The target is a DNA-binding protein from Enterobacteriaceae: MLRQSDINQAFRESILRNSKGYQYLHTRDFVSSLVCRGIHLSYSEANRWIERYQSCFADKTPDHTENRLWILRNMGRVM

The starting antibody Fv, numbered sequentially along each chain, is: VH: QITLKESGPTLVKPTQTLTLTCTVSGFSLTDQNVHWIRQPPGKALEWLGVIFAGGITNYNAAFMSRLTITKDNSKNQVVLTMNNMDPVDTATYYCAREAEFLRGFAYWGQGTLVTVSS VL: DIQMTQSPSSLSASVGDRVTITCKASQDISKDLAWYQQKPGKAPKLLIYDASTRLTGVPDRFSGSGYGTDFTFTISSLQPEDIATYFCQQDLELPYTFGQGTKLEIK

Predicted structure:
Amino acid sequence: MLRQSDINQAFRESILRNSKGYQYLHTRDFVSSLVCRGIHLSYSEANRWIERYQSCFADKTPDHTENRLWILRNMGRVM
Amino acid sequence: QITLKESGPTLVKPTQTLTLTCTVSGFSLTDQNVHWIRQPPGKALEWLGVIFAGGITNYNAAFMSRLTITKDNSKNQVVLTMNNMDPVDTATYYCAREAEFLRGFAYWGQGTLVTVSS
Amino acid sequence: DIQMTQSPSSLSASVGDRVTITCKASQDISKDLAWYQQKPGKAPKLLIYDASTRLTGVPDRFSGSGYGTDFTFTISSLQPEDIATYFCQQDLELPYTFGQGTKLEIK
């Protein structure tokens, strides 16, 4: 419960925005933000958490590496 | 056009505190991470730390006890503070930003040489 | 921390030569590797990211390859303006770490 709130905050703090307004993050930055809160997830565990709890973000990683690129789905901006 | 520029003193005495400012243009500090990286003369680059768009910091453990990175989003400024300077800390200090969506430092400041000597 | 070991530390070549520089990571970094060019007194310039992808505007003679721990940077036909120090960087995890560089000179 409190840990889930901390994980949500770490996720939000790792979000970047590009020049066109697309929101995105890399798994590495999410894990780094979690470590700053004393939470230790592997890249695999972090990616599963994103898949489960942040379904509005799509995995846009060009290969199958675990340091993934996650981009917020937006009909006018995903393109 | 994205630019970063380091400013601050070029000469520091041992034990003093170094304060460097990175002024950014062409992007918002609420949108992108900014990193500090240094290069001692003739040596490899050393990553010092990052301040995230959301304000959280991560520091290289080797410098963690004496390093602070802060920012003022409204002034487009990222500030490096390093306590207890020593002659081995003589280096060119850079601020840098990664490319959009990618990893890799596509944007660097010109760098500022900081000499630590008596 | 992930250590990056680069070889050779320096090399001398003639215009038109093929130049090869290698970089070895102390652990598997998949393709999370960048190559930089640095001329004296200047900030580094990113040439290649994701081990093999050239940044827009980087000439075709520059290429990179590798996956895992062993990576190669190649200049297919050396030009006079390519005199610089070249180095790799892993960007899989913080702290980012850099190779010590290869100083390239023209004979």

Every structure and every change in binding here is a computed prediction, not a measurement.

## Step 1: light 92

Does light L92E leave the target bound more firmly than the starting design does?

Prediction: No, less firmly. Both residues hydrogen-bond through their backbone to target Y43 and N67, but only leucine rests against Y43. Charged glutamate is probably a poorer partner for that aromatic ring. The starting design remains the parent, the best design so far.

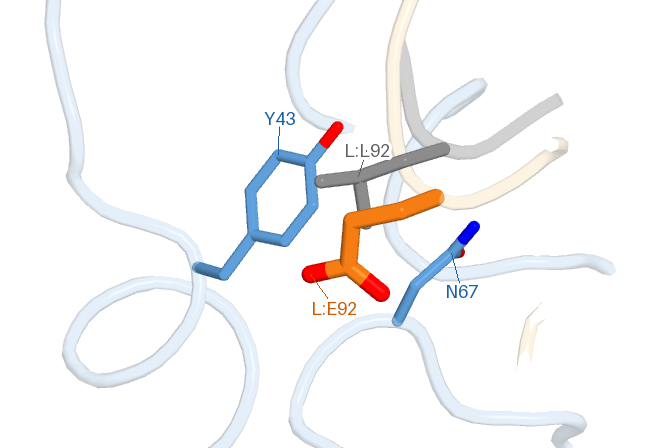
Light L92E beside target Y43 and N67, with the old side chain gray, the new one orange and target residues blue. Here and below, any dashes link polar atoms that lie close in one sampled model; some don't hold up in repeat predictions, and the text doesn't count them.

## Step 2: heavy 58

Does heavy N58Y compromise binding?

Prediction: It doesn't; it strengthens it. Asparagine in CDR-H2 hydrogen-bonds to target S32, whereas tyrosine lies against S32, V35 and C36. Covering this partly nonpolar stretch of helix with a ring appears to be worth more than the lost bond. The replacement is kept.

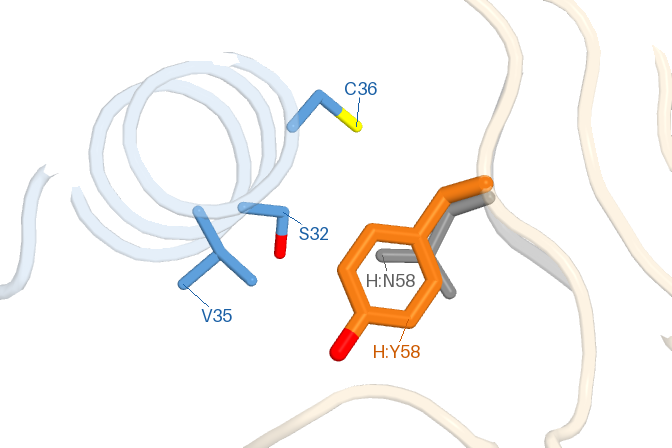
Heavy N58Y with target S32, V35 and C36.

## Step 3: heavy 31

Which binds more tightly, the heavy D31N variant or the parent?

Prediction: Neither; they look equivalent. Neutral asparagine gives up the salt bridge to target R17 but keeps the packing and the backbone-to-backbone hydrogen bond. The charge pairing therefore seems dispensable. The parent keeps aspartate.

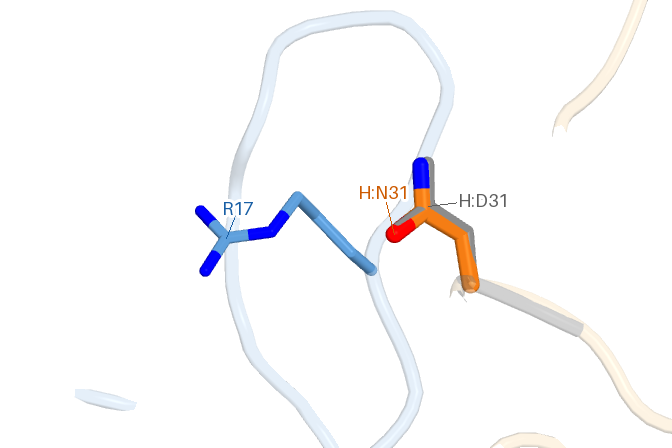
Heavy D31N with target R17.

## Step 4: heavy 54, light 32 and 94

What is the impact of heavy G54N + light D32N + light L94E?

Prediction: Binding strength decreases sharply. In the parent, heavy G54 only grazes target E13, light D32 grazes target N67, and light L94 grazes target R28 and S32. The variant cannot be placed reliably on the target, and such faint contacts do not explain why. All three replacements are dropped.

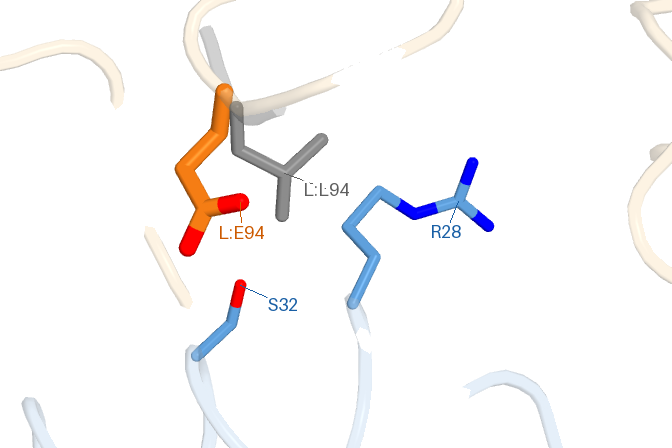
Light L94E, overlaid on the parent's pose, with target R28 and S32.

## Step 5: heavy 101

Is the target held more firmly with heavy F101V?

Prediction: No, far less firmly. This CDR-H3 phenylalanine nestles among target N18, Y22, Y24, L69 and I71, while its backbone hydrogen-bonds to Y24 and H26. With valine, no dependable bound arrangement emerges. It is probably too short to fill this largely aromatic and aliphatic site. Phenylalanine stays.

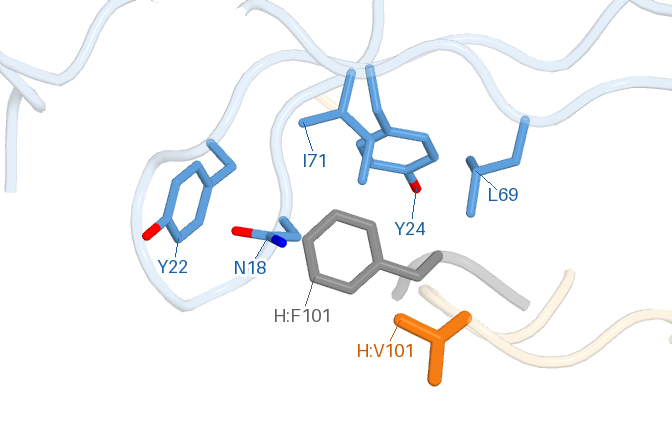
Heavy F101V with target N18, Y22, Y24, L69 and I71.

## Step 6: light 94

Does light L94Y compromise binding?

Prediction: No, it strengthens it. Leucine in CDR-L3 hardly reaches target R28 and S32. Tyrosine presses against both and against D29, to which it also hydrogen-bonds. Its length and hydroxyl plausibly suit this polar helix, outweighing the packing lost between heavy I56 and target E13 and between heavy Y58 and target C36. The variant becomes the parent.

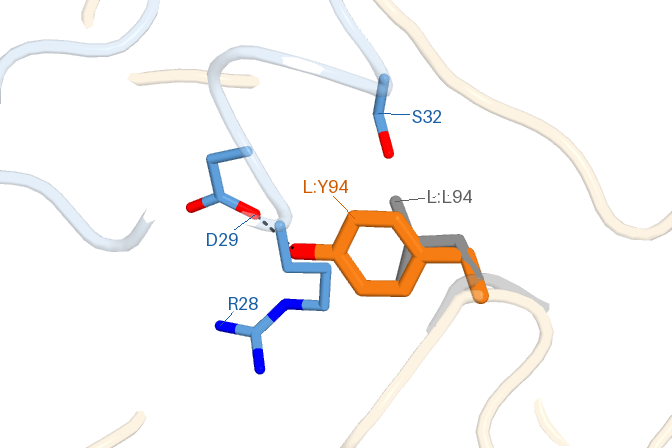
Light L94Y with target R28, D29 and S32.

## Step 7: light 91

Compare light D91E with the parent: which binds more tightly?

Prediction: The two look equivalent. Both acids hydrogen-bond to target R28 and N67 through their backbone, which may be why a longer side chain changes little. Aspartate is retained.

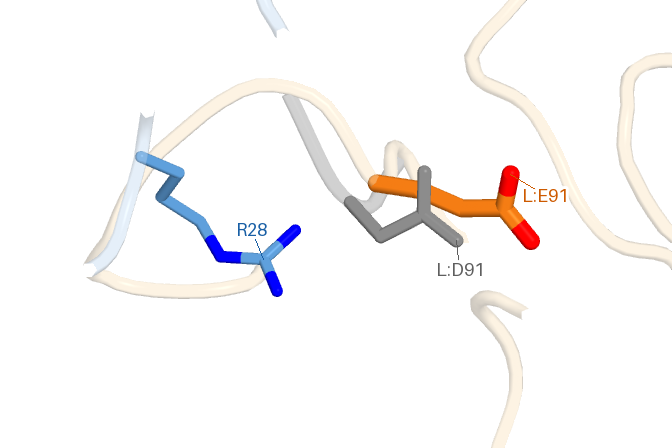
Light D91E with target R28.

## Step 8: heavy 100

How does heavy E100A affect binding strength?

Prediction: It falls steeply. The CDR-H3 glutamate lies against target N18 and S19 and hydrogen-bonds to both the backbone and side chain of S19. The alanine variant has no trustworthy bound structure, suggesting that a methyl group lacks the reach or polarity needed here. The parent stands.

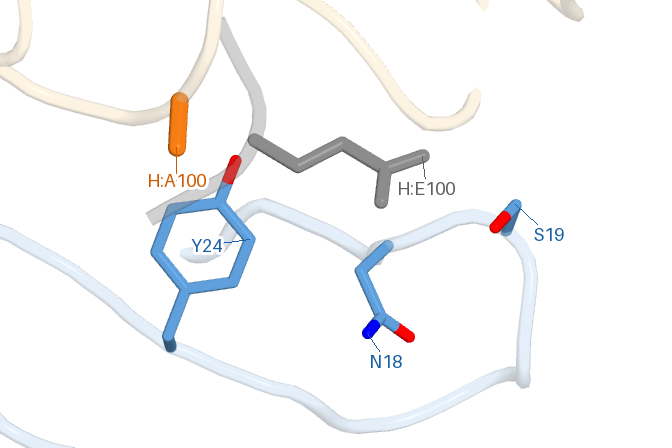
Heavy E100A, overlaid on the parent's pose, with target N18, S19 and Y24.

## Step 9: heavy 33 and 103, light 30

Does heavy N33H + heavy R103P + light S30E leave the target bound more firmly?

Prediction: Yes, more firmly. Heavy H33 keeps asparagine's hydrogen bond to target D29 and adds packing against L16. Light E30 keeps serine's contact with target T65 and gains a hydrogen bond to the E66 backbone. Heavy I56 also regains target E13.

Heavy P103, however, makes no lasting contact, giving up arginine's packing against target H26 and its bond to the N67 backbone. The gains may outweigh that loss, but no single replacement can be credited. All three are carried forward.

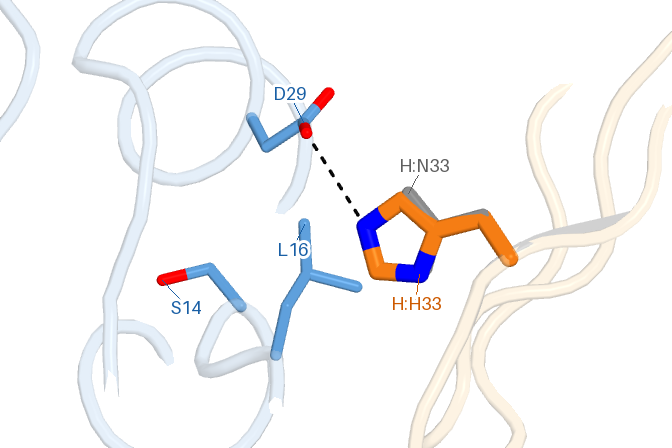
Heavy N33H with target S14, L16 and D29.

## Step 10: heavy 100

Is binding compromised by heavy E100D?

Prediction: No, it is essentially intact. The shorter aspartate still touches target N18 but loses glutamate's packing and hydrogen bonds with S19. Read alongside alanine, this suggests that an acidic group or the N18 contact matters more than those bonds. The parent keeps glutamate.

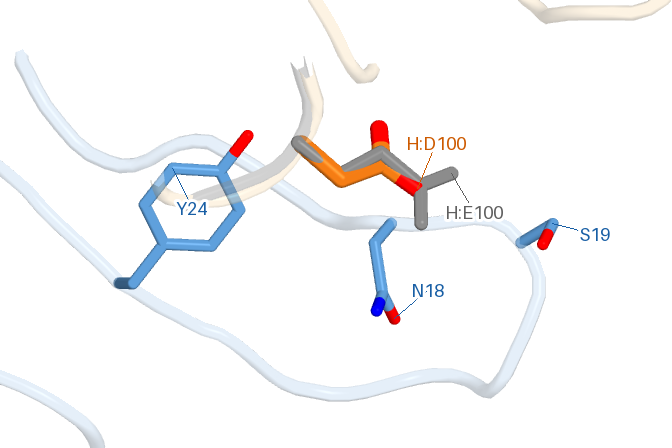
Heavy E100D with target N18, S19 and Y24.

## Step 11: heavy 54

Which holds the target more tightly, heavy G54H or the parent?

Prediction: Neither has a clear edge. Glycine only brushes target E13, while histidine leans on it and hydrogen-bonds to the I15 backbone. The contacts do not explain why these additions bring no benefit. Glycine stays.

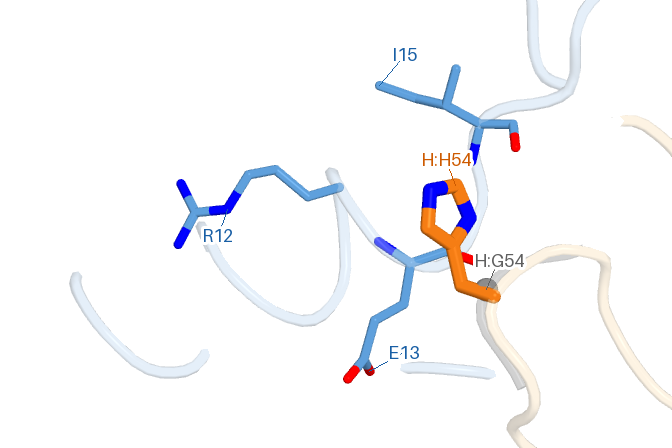
Heavy G54H with target R12, E13 and I15.

## Step 12: heavy 33 and 52, light 92

What does heavy H33E + heavy F52H + light L92S do to binding strength?

Prediction: It decreases greatly, and no convincing complex forms. In the parent, heavy H33 contacts target L16 and D29, heavy F52 covers target S14 and D29, and light L92 rests on target Y43. Glutamate might repel D29, and the other replacements reduce nonpolar surface, but their effects cannot be separated. None is kept.

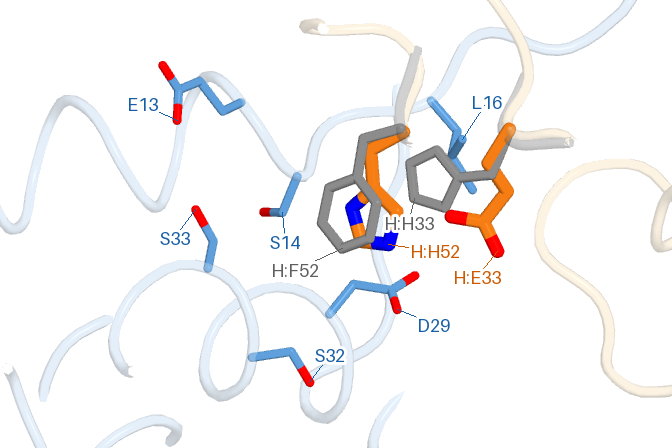
Heavy F52H + heavy H33E, overlaid on the parent's pose, with target E13, S14, L16, D29, S32 and S33.

## Step 13: heavy 52 and 57, light 93

Does heavy F52H + heavy T57M + light E93W give a firmer hold than the parent's?

Prediction: No, a much weaker one, with no reliable placement on the target. In the parent, heavy T57 scarcely meets target C36, and light E93 scarcely meets target R28 and Y43. Heavy F52H alters the ring lying on target S14 and D29 and recurs from step 12, making it a suspect, though it is never tested alone. The parent is unchanged.

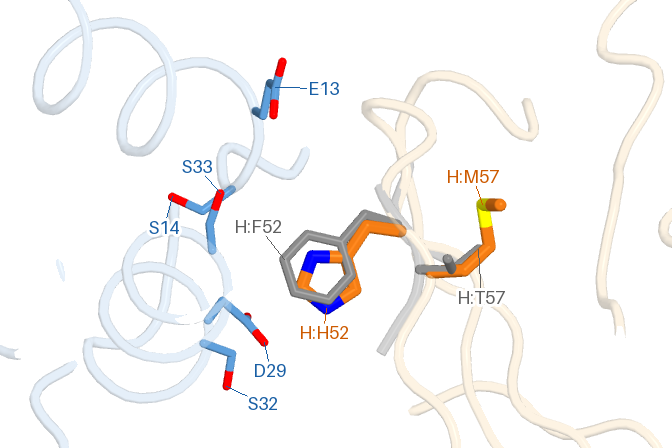
Heavy F52H + heavy T57M with target E13, S14, D29, S32 and S33.

## Step 14: heavy 52

Does heavy F52L compromise binding?

Prediction: Yes, binding weakens. Leucine keeps phenylalanine's contact with target S14 but loses D29. New packing of heavy H33 against target S14 and a backbone hydrogen bond between heavy G54 and target E13 do not compensate. A broad nonpolar ring seems to span this site better, and phenylalanine remains.

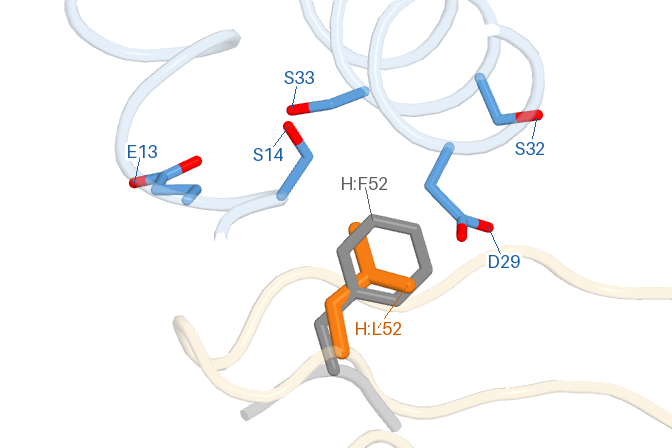
Heavy F52L with target E13, S14, D29, S32 and S33.

## Step 15: heavy 33, 54 and 101

Which binds more tightly, heavy H33W + heavy G54R + heavy F101Y or the parent?

Prediction: The parent, by far. The variant's position on the target is uncertain. Each replacement adds bulk: tryptophan by target L16 and D29, arginine by E13, and a hydroxyl in the site lined by Y22, Y24, L69 and I71. Crowding is plausible, but its source is unresolved. All three are discarded.

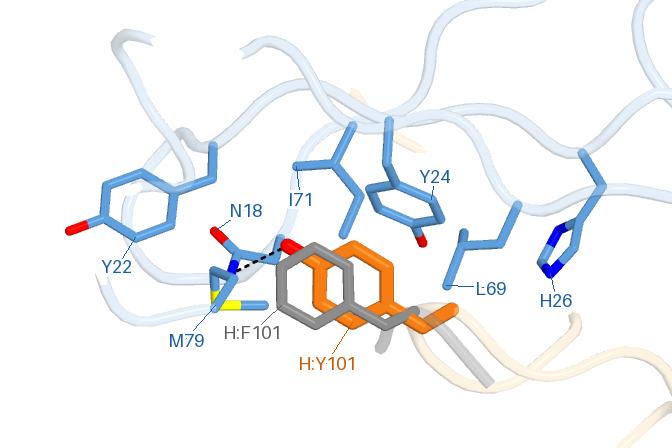
Heavy F101Y with target N18, Y22, Y24, H26, L69, I71 and M79.

## Step 16: light 31

What is the impact of light K31T?

Prediction: Binding strength is about the same. The CDR-L1 lysine lies along target D63 and T65 and forms a salt bridge with D63, whereas threonine only skims them. This loop contact appears to contribute little, perhaps because water competes for the charges. Lysine stays.

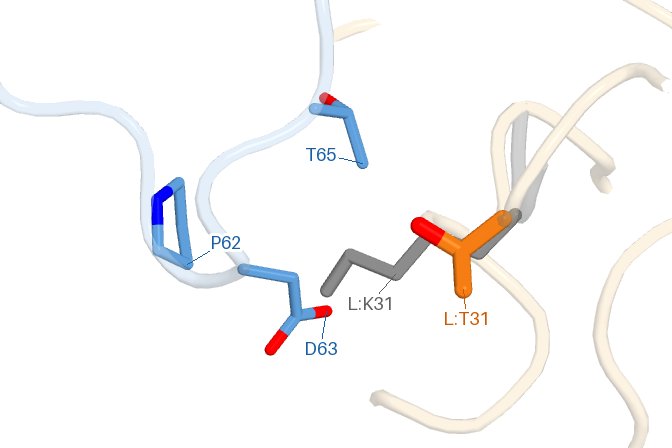
Light K31T with target P62, D63 and T65.

## Step 17: light 92

Does light L92W leave the target bound more firmly?

Prediction: No, about as firmly. Tryptophan preserves leucine's backbone hydrogen bond and packing with target Y43 and also reaches N67, which gains a hydrogen bond from light D32. Together with step 1, this suggests that nonpolar contact with target Y43 is what counts. The replacement is not adopted.

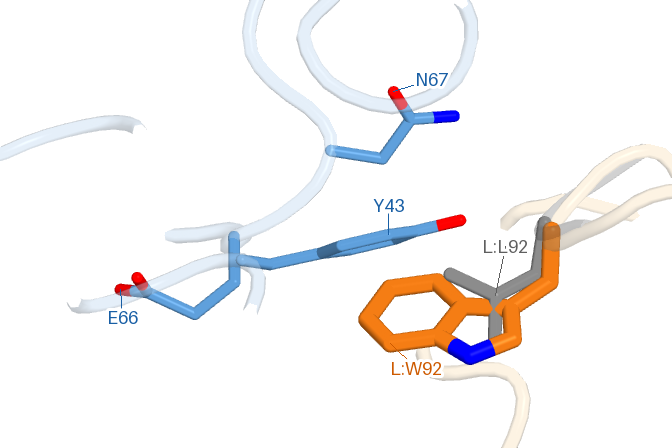
Light L92W with target Y43, E66 and N67.

## What the target wants

The best design comes from step 9 and is predicted to bind far better than the start. It carries heavy N33H + heavy N58Y + heavy R103P + light S30E + light L94Y.

Its sequence is: VH: QITLKESGPTLVKPTQTLTLTCTVSGFSLTDQHVHWIRQPPGKALEWLGVIFAGGITYYNAAFMSRLTITKDNSKNQVVLTMNNMDPVDTATYYCAREAEFLPGFAYWGQGTLVTVSS VL: DIQMTQSPSSLSASVGDRVTITCKASQDIEKDLAWYQQKPGKAPKLLIYDASTRLTGVPDRFSGSGYGTDFTFTISSLQPEDIATYFCQQDLEYPYTFGQGTKLEIK

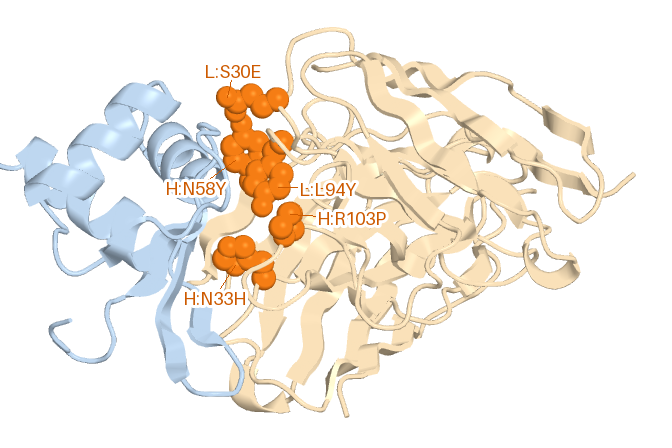
The final complex, with the target pale blue, the binder pale orange and side chains that differ from the start as orange spheres.

The predictions favor phenylalanine at heavy 101, in the site around target Y22 and Y24, and at heavy 52, across target S14 and D29. They favor tyrosines at heavy 58 and light 94 along the target helix bearing D29 and S32, an acid at heavy 100 beside target N18, and a large nonpolar residue at light 92 against target Y43. Heavy H33, heavy P103 and light E30 are supported only as a set. Heavy E98 and light Y96 engage target R28, and heavy Q32 engages target R17 and Y24, but their importance is untested.

The salt bridges from heavy 31 and light 31 each look optional, and extra contacts do not always improve predicted binding. The predictions argue against aliphatic substitutes for the two phenylalanines, alanine at heavy 100 and glutamate at light 92.